Q: One leucine, set in a strand of the archaeal ribonuclease VapC, offers both its backbone and its side chain to a 71-residue minibinder.

VapC is the target: MKCLDTTFLIDIVENPDEVRAVSEELERHGEVLATTAFNVYEALLGVHSIRDRSQRTKLLDLYSRVLARLVLLPVSVEDATKAAELGGELRRRGHDVGADSLTAAVAIRTGADGVVTRNVAHFERLRELAGLEVVPY

The binder starts as: MKLKKFAKALGLKVLSDDGDDKELEFIDSKGNTIKVTKKDGKVIIEVDAKSEDSQFDNQVKAIPKFIEKNQ

Folding the sequences together gives this model.
Amino acid sequence: MKCLDTTFLIDIVENPDEVRAVSEELERHGEVLATTAFNVYEALLGVHSIRDRSQRTKLLDLYSRVLARLVLLPVSVEDATKAAELGGELRRRGHDVGADSLTAAVAIRTGADGVVTRNVAHFERLRELAGLEVVPY
Amino acid sequence: MKLKKFAKALGLKVLSDDGDDKELEFIDSKGNTIKVTKKDGKVIIEVDAKSEDSQFDNQVKAIPKFIEKNQ
């Protein structure tokens, strides 16, 4: 199972050419694709902020179709606690990965094989700290 | 990671457990169930879908792949 972060989730919908090669590779291997409820929130917050109703409606429909094909992982208090532990350790080391520590915590709890992301710098820090694999694109 | 922990991580609840992981049944919030039976080196997966739900369908697809990977 691979966990999709917010960057990949947005690019599936809004920049499909950017993700075609890695998406085809994941499908060829029969990978189960998941994302977290937090990443869904981040992606849809951006869409709901669009003032043009026609564009907003079109994108909401596209996101709905993409999300229907994913395992949608819940975010627990345990995940928040683990994310704070990981993010806090990285801050003590001089690194700030922001909310990517929350995506990482959910991915670790669920036993995901890695995170598919454009933000390689943040997830490399999480790989170094906690062994969460990174699938760049 | 054991199947019970994985299914809980997906958001499923344990409906029944025979205590030795040979027979596990999971339920979602909509009453859809998945039962996993391990017998004589075989894995039997039984699905009872009370309603159409794409999330449940994706969870059903994930369970056999997890078992195959973590034999």

How do they meet?

A: The binder's second helix lies along the target's Ala68 to Leu72, ending at that leucine, and also reaches Gly30, Val32 and Asp113. Its first helix meets the target's Met1, Arg109 and Thr110. All structures and binding effects here come from prediction, with no laboratory measurement behind them. Each design is compared with the parent, the best design up to that point.

Q: I'm tempted to drop the binder edit p.Gln55Asn from the panel. Would that mean missing a better binder?

A: Yes, keep it; it is predicted to bind better. In the second helix, Gln55 hydrogen-bonds to the backbone of the target's Leu72 and rests against that residue. Asn55 does both with a side chain one carbon shorter, so it may hold the same amide in place with less flexibility to lose. This design becomes the parent.

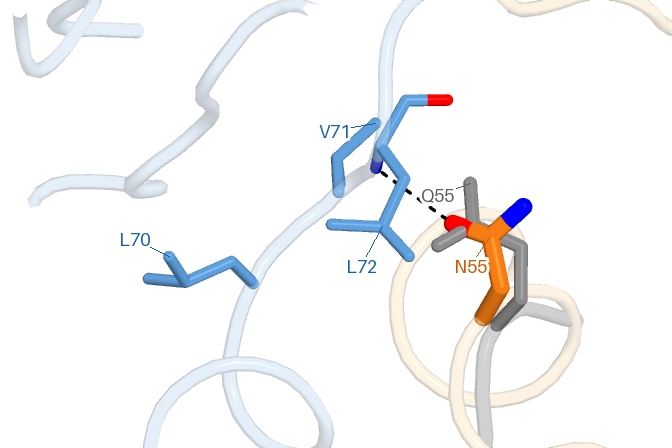
The binder's p.Gln55Asn edit, with the old side chain gray, the new one orange and the target's Leu70, Val71 and Leu72 blue. These views use one predicted model apiece and draw its polar contacts as dashes; the text counts only contacts that most of the models share.

Q: Say what p.Ala9Arg, p.Leu10Ile, p.Ser54Phe and p.Lys65Arg together do to the interaction.

A: They are predicted to loosen it greatly, leaving no reliable placement for the binder. In the parent, the first helix's Ala9 meets the target's Arg109 and Thr110, while Leu10 grazes Met1 and the Leu72 strand. On the second helix, Ser54 lies against the target's Ala68, and Lys65 reaches Gly30 and Val32. Added bulk could crowd these spots, but no single edit can be blamed.

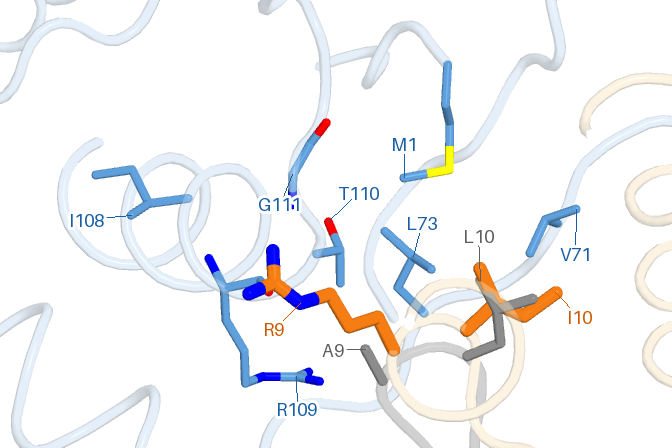
The p.Ala9Arg and p.Leu10Ile edits, with target residues including Met1, Leu73, Arg109 and Thr110.

Q: Would p.Asn55Val hurt how this binder sticks to the target?

A: Yes, it's predicted to hurt badly, and the docking becomes uncertain. Valine's side chain cannot make Asn55's hydrogen bond to the target's Leu72 backbone. A hydrophobic group beside that leucine is apparently no substitute for the amide.

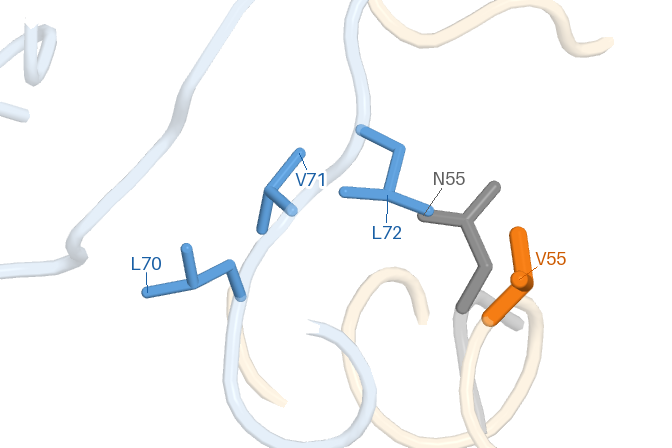
The p.Asn55Val edit beside the target's Leu70, Val71 and Leu72.

Q: I'm planning to introduce p.Lys65Gly. What happens to binding?

A: Predicted binding decreases. Lys65 hydrogen-bonds to the backbone of the target's Gly30 and lies against Val32. Glycine keeps neither contact and may also weaken the helix. The binder's Leu10 gains contact with the target's Met1, evidently too little to compensate.

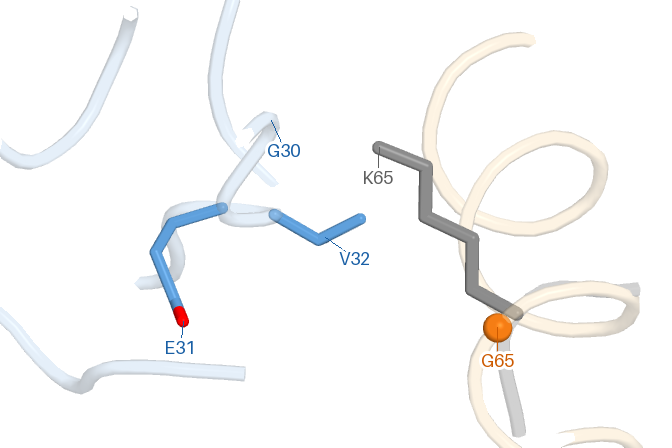
The p.Lys65Gly edit near the target's Gly30, Glu31 and Val32.

Q: Would the p.Ala9Leu variant hurt the binder's grip on the target?

A: Yes, it should weaken binding severely, and no dependable complex emerges. Ala9 hydrogen-bonds through its backbone to the target's Arg109 and nestles against Thr110. Leucine has the same backbone, so the likely problem is that its larger side chain prevents so close an approach.

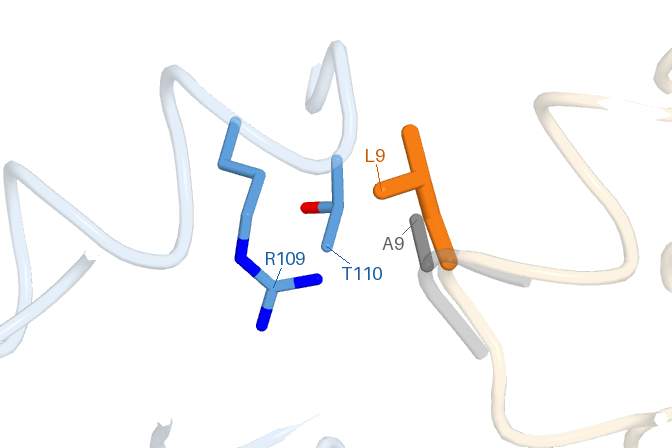
The p.Ala9Leu edit with the target's Arg109 and Thr110.

Q: I'm tempted to leave out p.Ala9Ile. Would I miss a better binder?

A: No, drop it; predicted binding declines steeply, again without a trustworthy position for the binder. Isoleucine branches closer to the backbone than leucine and fares poorly too. That suggests the space by the target's Arg109 and Thr110 holds little more than alanine's methyl group.

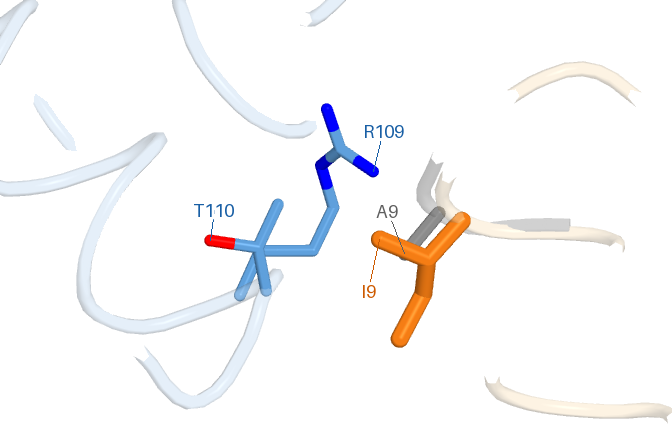
The p.Ala9Ile edit with the target's Arg109 and Thr110.

Q: Say what p.Asn55Leu, p.Gln59Arg, p.Ala62Ser and p.Lys69Ile do as a set.

A: They loosen the modelled interaction drastically, and the binder's placement is unresolved. All lie in the second helix. The set removes the amide that bonds to the target's Leu72 and the lysine that pairs with Asp113, and it alters Ala62, against Val32, and Gln59, at the fringe of Val71. Given the valine result, losing Asn55 might be enough, though it isn't isolated here.

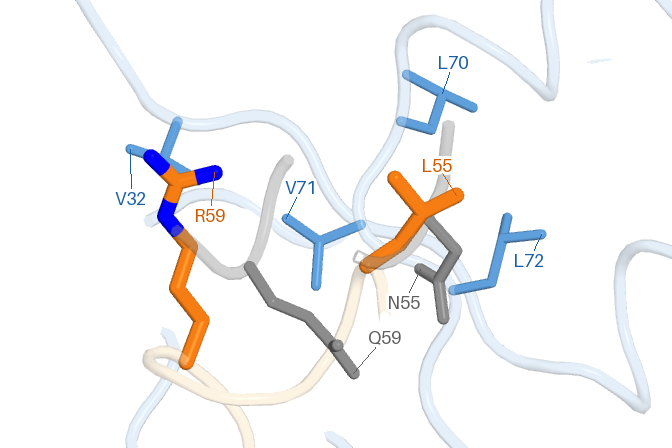
The p.Asn55Leu and p.Gln59Arg edits with the target's Val32 and Leu70 to Leu72.

Q: Would p.Ile44Glu hurt how it sticks?

A: No, likely no real effect. Position 44 is in the binder's fourth strand, and neither residue there keeps contact with the target, which may be why a new charge is tolerated. The parent stays.

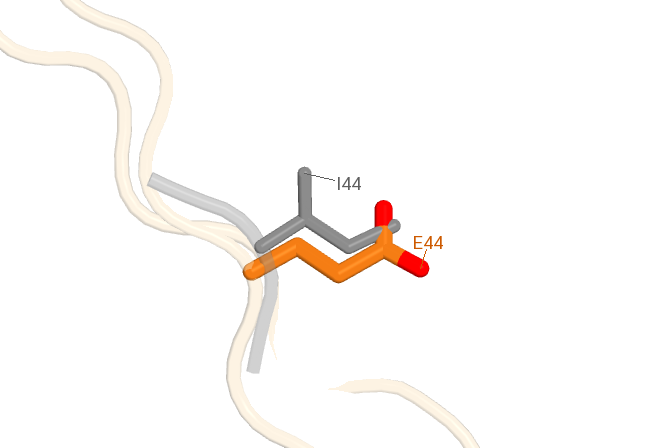
The p.Ile44Glu edit, with no target residue near enough to draw.

Q: I'm planning to introduce p.Glu23His. What happens to binding?

A: Predicted binding increases. The edit removes a negative charge from the binder's second strand, but neither glutamate nor histidine has a lasting contact with the target, so contacts don't explain the gain. His23 joins Asn55 in the new parent.

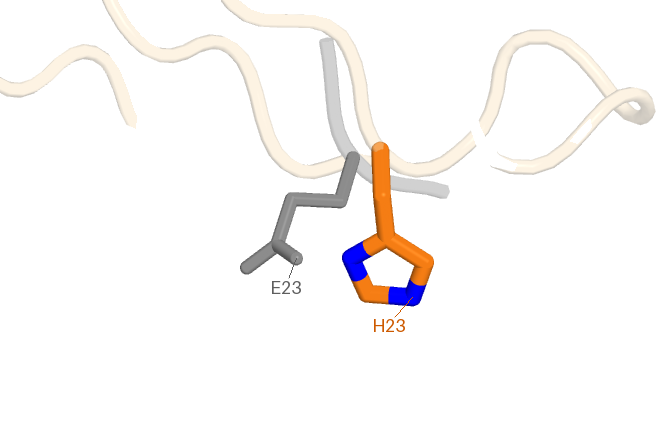
The p.Glu23His edit, with no target residue close enough to show.

Q: Would the p.Lys69Ile variant hurt the grip?

A: Yes, it is expected to weaken binding. Near the end of the second helix, Lys69 forms a salt bridge with the target's Asp113. Uncharged isoleucine has no stable contact there, and losing that pairing plausibly outweighs a contact gained between the binder's Phe6 and the target's Met1.

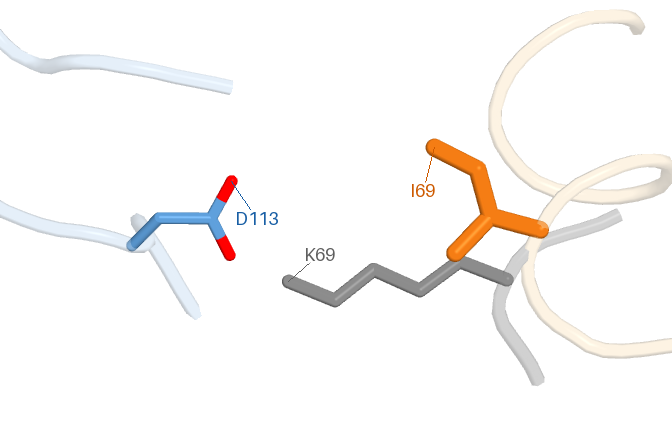
The p.Lys69Ile edit with the target's Asp113.

Q: I'm tempted to drop the pair p.Ile27Glu and p.Ile34Val. Would that mean missing a better binder?

A: No, it is predicted to bind about the same. These positions, in the binder's second and third strands, don't engage the target before or after the change. The pair isn't carried forward.

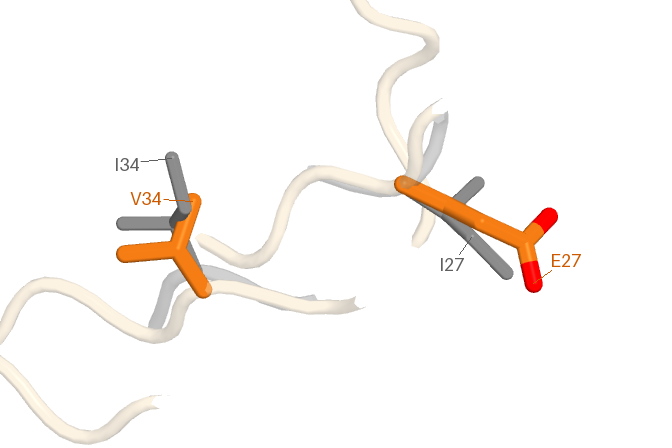
The p.Ile27Glu and p.Ile34Val edits, with no target residue in drawing range.

Q: Say what p.Val60Ile does to the interaction.

A: It loosens the predicted interaction. Position 60 belongs to the second helix, yet neither residue holds a target contact, so the interface offers no direct explanation. The extra carbon might disturb how that helix sits on the rest of the binder.

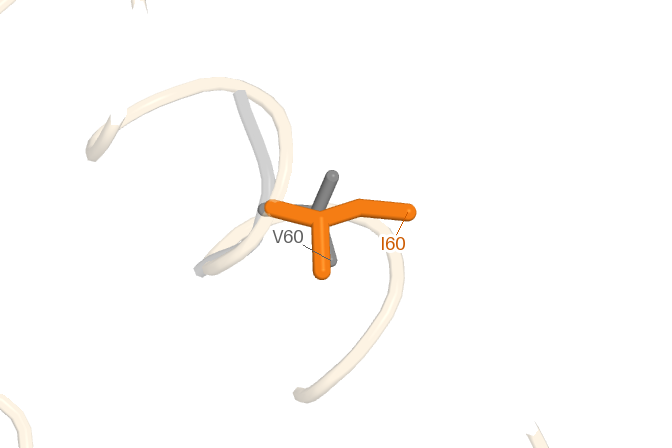
The p.Val60Ile edit, with no target residue near enough to appear.

Q: Would p.Gly11Ile with p.Asn55Trp hurt how it sticks?

A: Yes, they're predicted to hurt a great deal, with no credible bound arrangement. Gly11, in a loop, only brushes the target's Pro74, and isoleucine would restrict that loop. Tryptophan puts a large ring system where the small amide bonds to the target's Leu72. Either could be responsible.

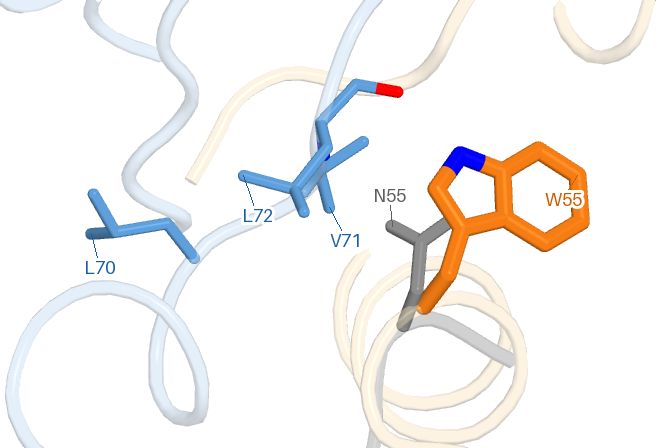
The p.Asn55Trp edit laid onto the earlier design's pose, beside the target's Leu70 to Leu72.

Q: I'm planning to introduce p.Asp20Lys, p.Ile34Val, p.Glu52Pro and p.Pro64Leu. What happens to binding?

A: Computed binding increases. None of these positions holds onto the target before or after, and the binder even loses Ala62's packing with the target's Val32 and Lys65's hydrogen bond to Gly30. The contacts therefore don't account for the gain. Replacing a proline within the second helix, or adding one in the loop before it, could steady the fold, and the loop edits also remove negative charge. The credit can't be divided, and all four enter the parent.

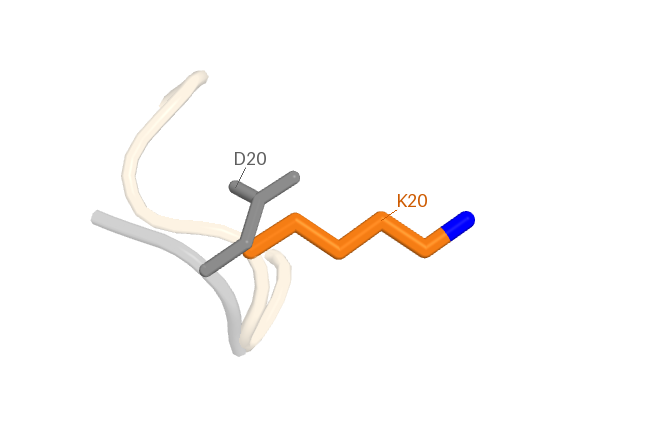
The p.Asp20Lys edit, with no target residue close enough to draw.

Q: Would the variant with p.Ala62Gly and p.Lys65Leu hurt the grip?

A: Yes, it should weaken binding sharply. Leu65 lies against the target's Val32 as lysine does, and Gly62 still skims Val32 but no longer Val71. The other losses are in the first helix: Ala9's backbone bond to the target's Arg109, and the contact this parent's Leu10 makes with Met1. Changing one helix may shift how the other sits.

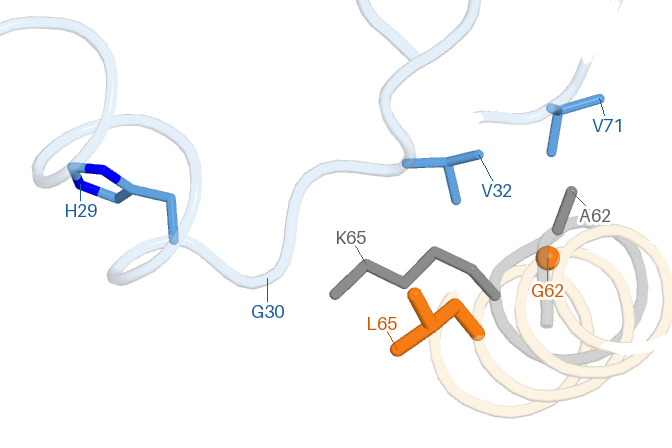
The p.Lys65Leu and p.Ala62Gly edits with the target's His29, Gly30, Val32 and Val71.

Q: I'm tempted to drop the set p.Phe6Met, p.Leu10Glu, p.Asn55Ser and p.Gln59Leu. Would I miss a better binder?

A: No, drop it; predicted binding falls a long way, and the complex can't be placed with confidence. The parent's Phe6 and Gln59 touch the target only lightly. Glu10 puts a charge where leucine meets the target's hydrophobic Met1, and Ser55, though polar, may be too short to reach the Leu72 backbone. Their separate effects are unknown.

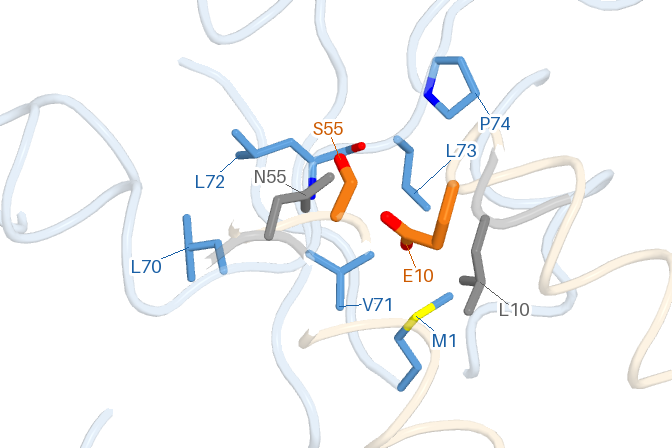
The p.Leu10Glu and p.Asn55Ser edits laid onto the earlier design's pose, with the target's Met1 and Leu70 to Pro74.

Q: Say what p.Ala49Ile and p.Ile67Ala do to the interaction.

A: They tighten it in the prediction. Position 49 is in a loop and 67 in the second helix, and neither settles against the target in either form. However, the binder's Lys65 regains its hydrogen bond to the target's Gly30 backbone, perhaps because the helix sits a little differently. Both edits pass into the parent.

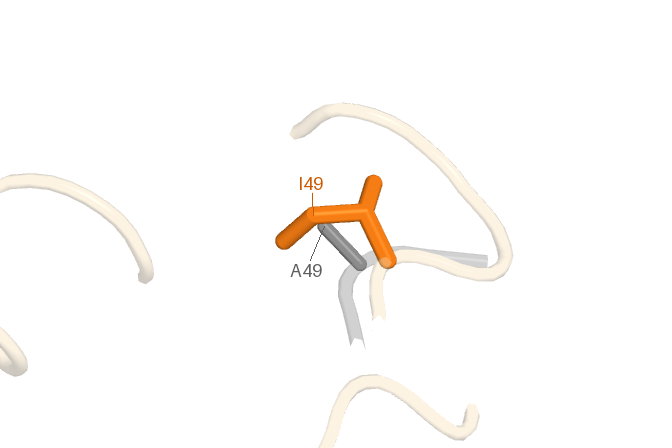
The p.Ala49Ile edit, with no target residue near enough to show.

Q: Would p.Asn58Thr with p.Lys61Glu hurt how it sticks?

A: Yes, they're predicted to hurt heavily. In the second helix, Asn58 hydrogen-bonds to the backbone of the target's Ala68 and Leu70. Threonine keeps the Leu70 bond and the packing along Arg69 to Val71, but loses Ala68, probably because a hydroxyl can't span what an amide does. The binder's Leu10 also slips off the target's Met1. Position 61 only grazes Val32 either way, though its charge reversal may contribute.

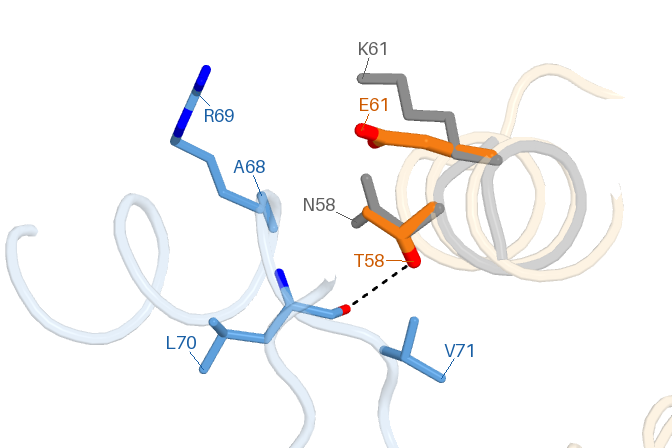
The p.Asn58Thr and p.Lys61Glu edits with the target's Ala68 to Val71.

Q: Which design comes out best overall?

A: The one carrying p.Asp20Lys, p.Glu23His, p.Ile34Val, p.Ala49Ile, p.Glu52Pro, p.Gln55Asn, p.Pro64Leu and p.Ile67Ala. It is predicted to bind far better than the start, with a confidently modelled interface.

Its sequence is: MKLKKFAKALGLKVLSDDGKDKHLEFIDSKGNTVKVTKKDGKVIIEVDIKSPDSNFDNQVKAILKFAEKNQ

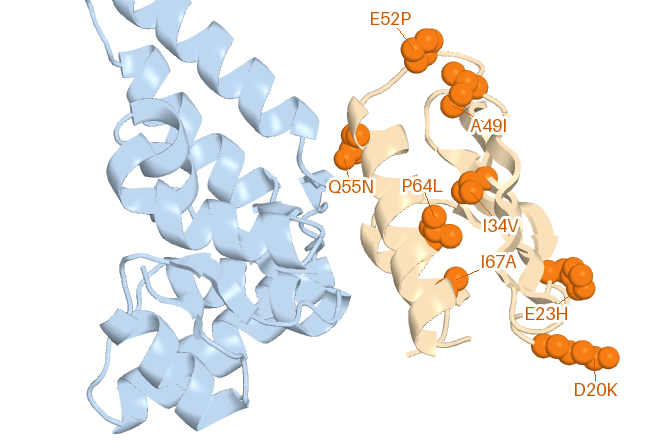
The whole final complex, with the target pale blue, the binder pale orange and side chains that differ from the start as orange spheres.

Q: So what does this target want from a binder?

A: The predictions favor a helix that offers amides to the target's backbone: Asn55 for Leu72, and Asn58 for Ala68 and Leu70, with Ser54 resting on Ala68. Further along, they favor Lys65, long enough to lie against the target's Val32 and bond to Gly30. Lys69 is preferred to isoleucine, although its salt bridge to the target's Asp113 isn't among the final design's firm contacts. On the first helix, they favor a small Ala9 against the target's Arg109 and Thr110, and the best design keeps hydrophobic Phe6 and Leu10 on Met1.

Most retained edits lie away from the contacts, so the rest of the binder matters too, for reasons that remain unclear. The predictions argue against bulk at binder position 9, glycine at 65, isoleucine at 60 and giving up the amide at 55. They also caution against replacing Asn58, though that change appears only alongside another edit.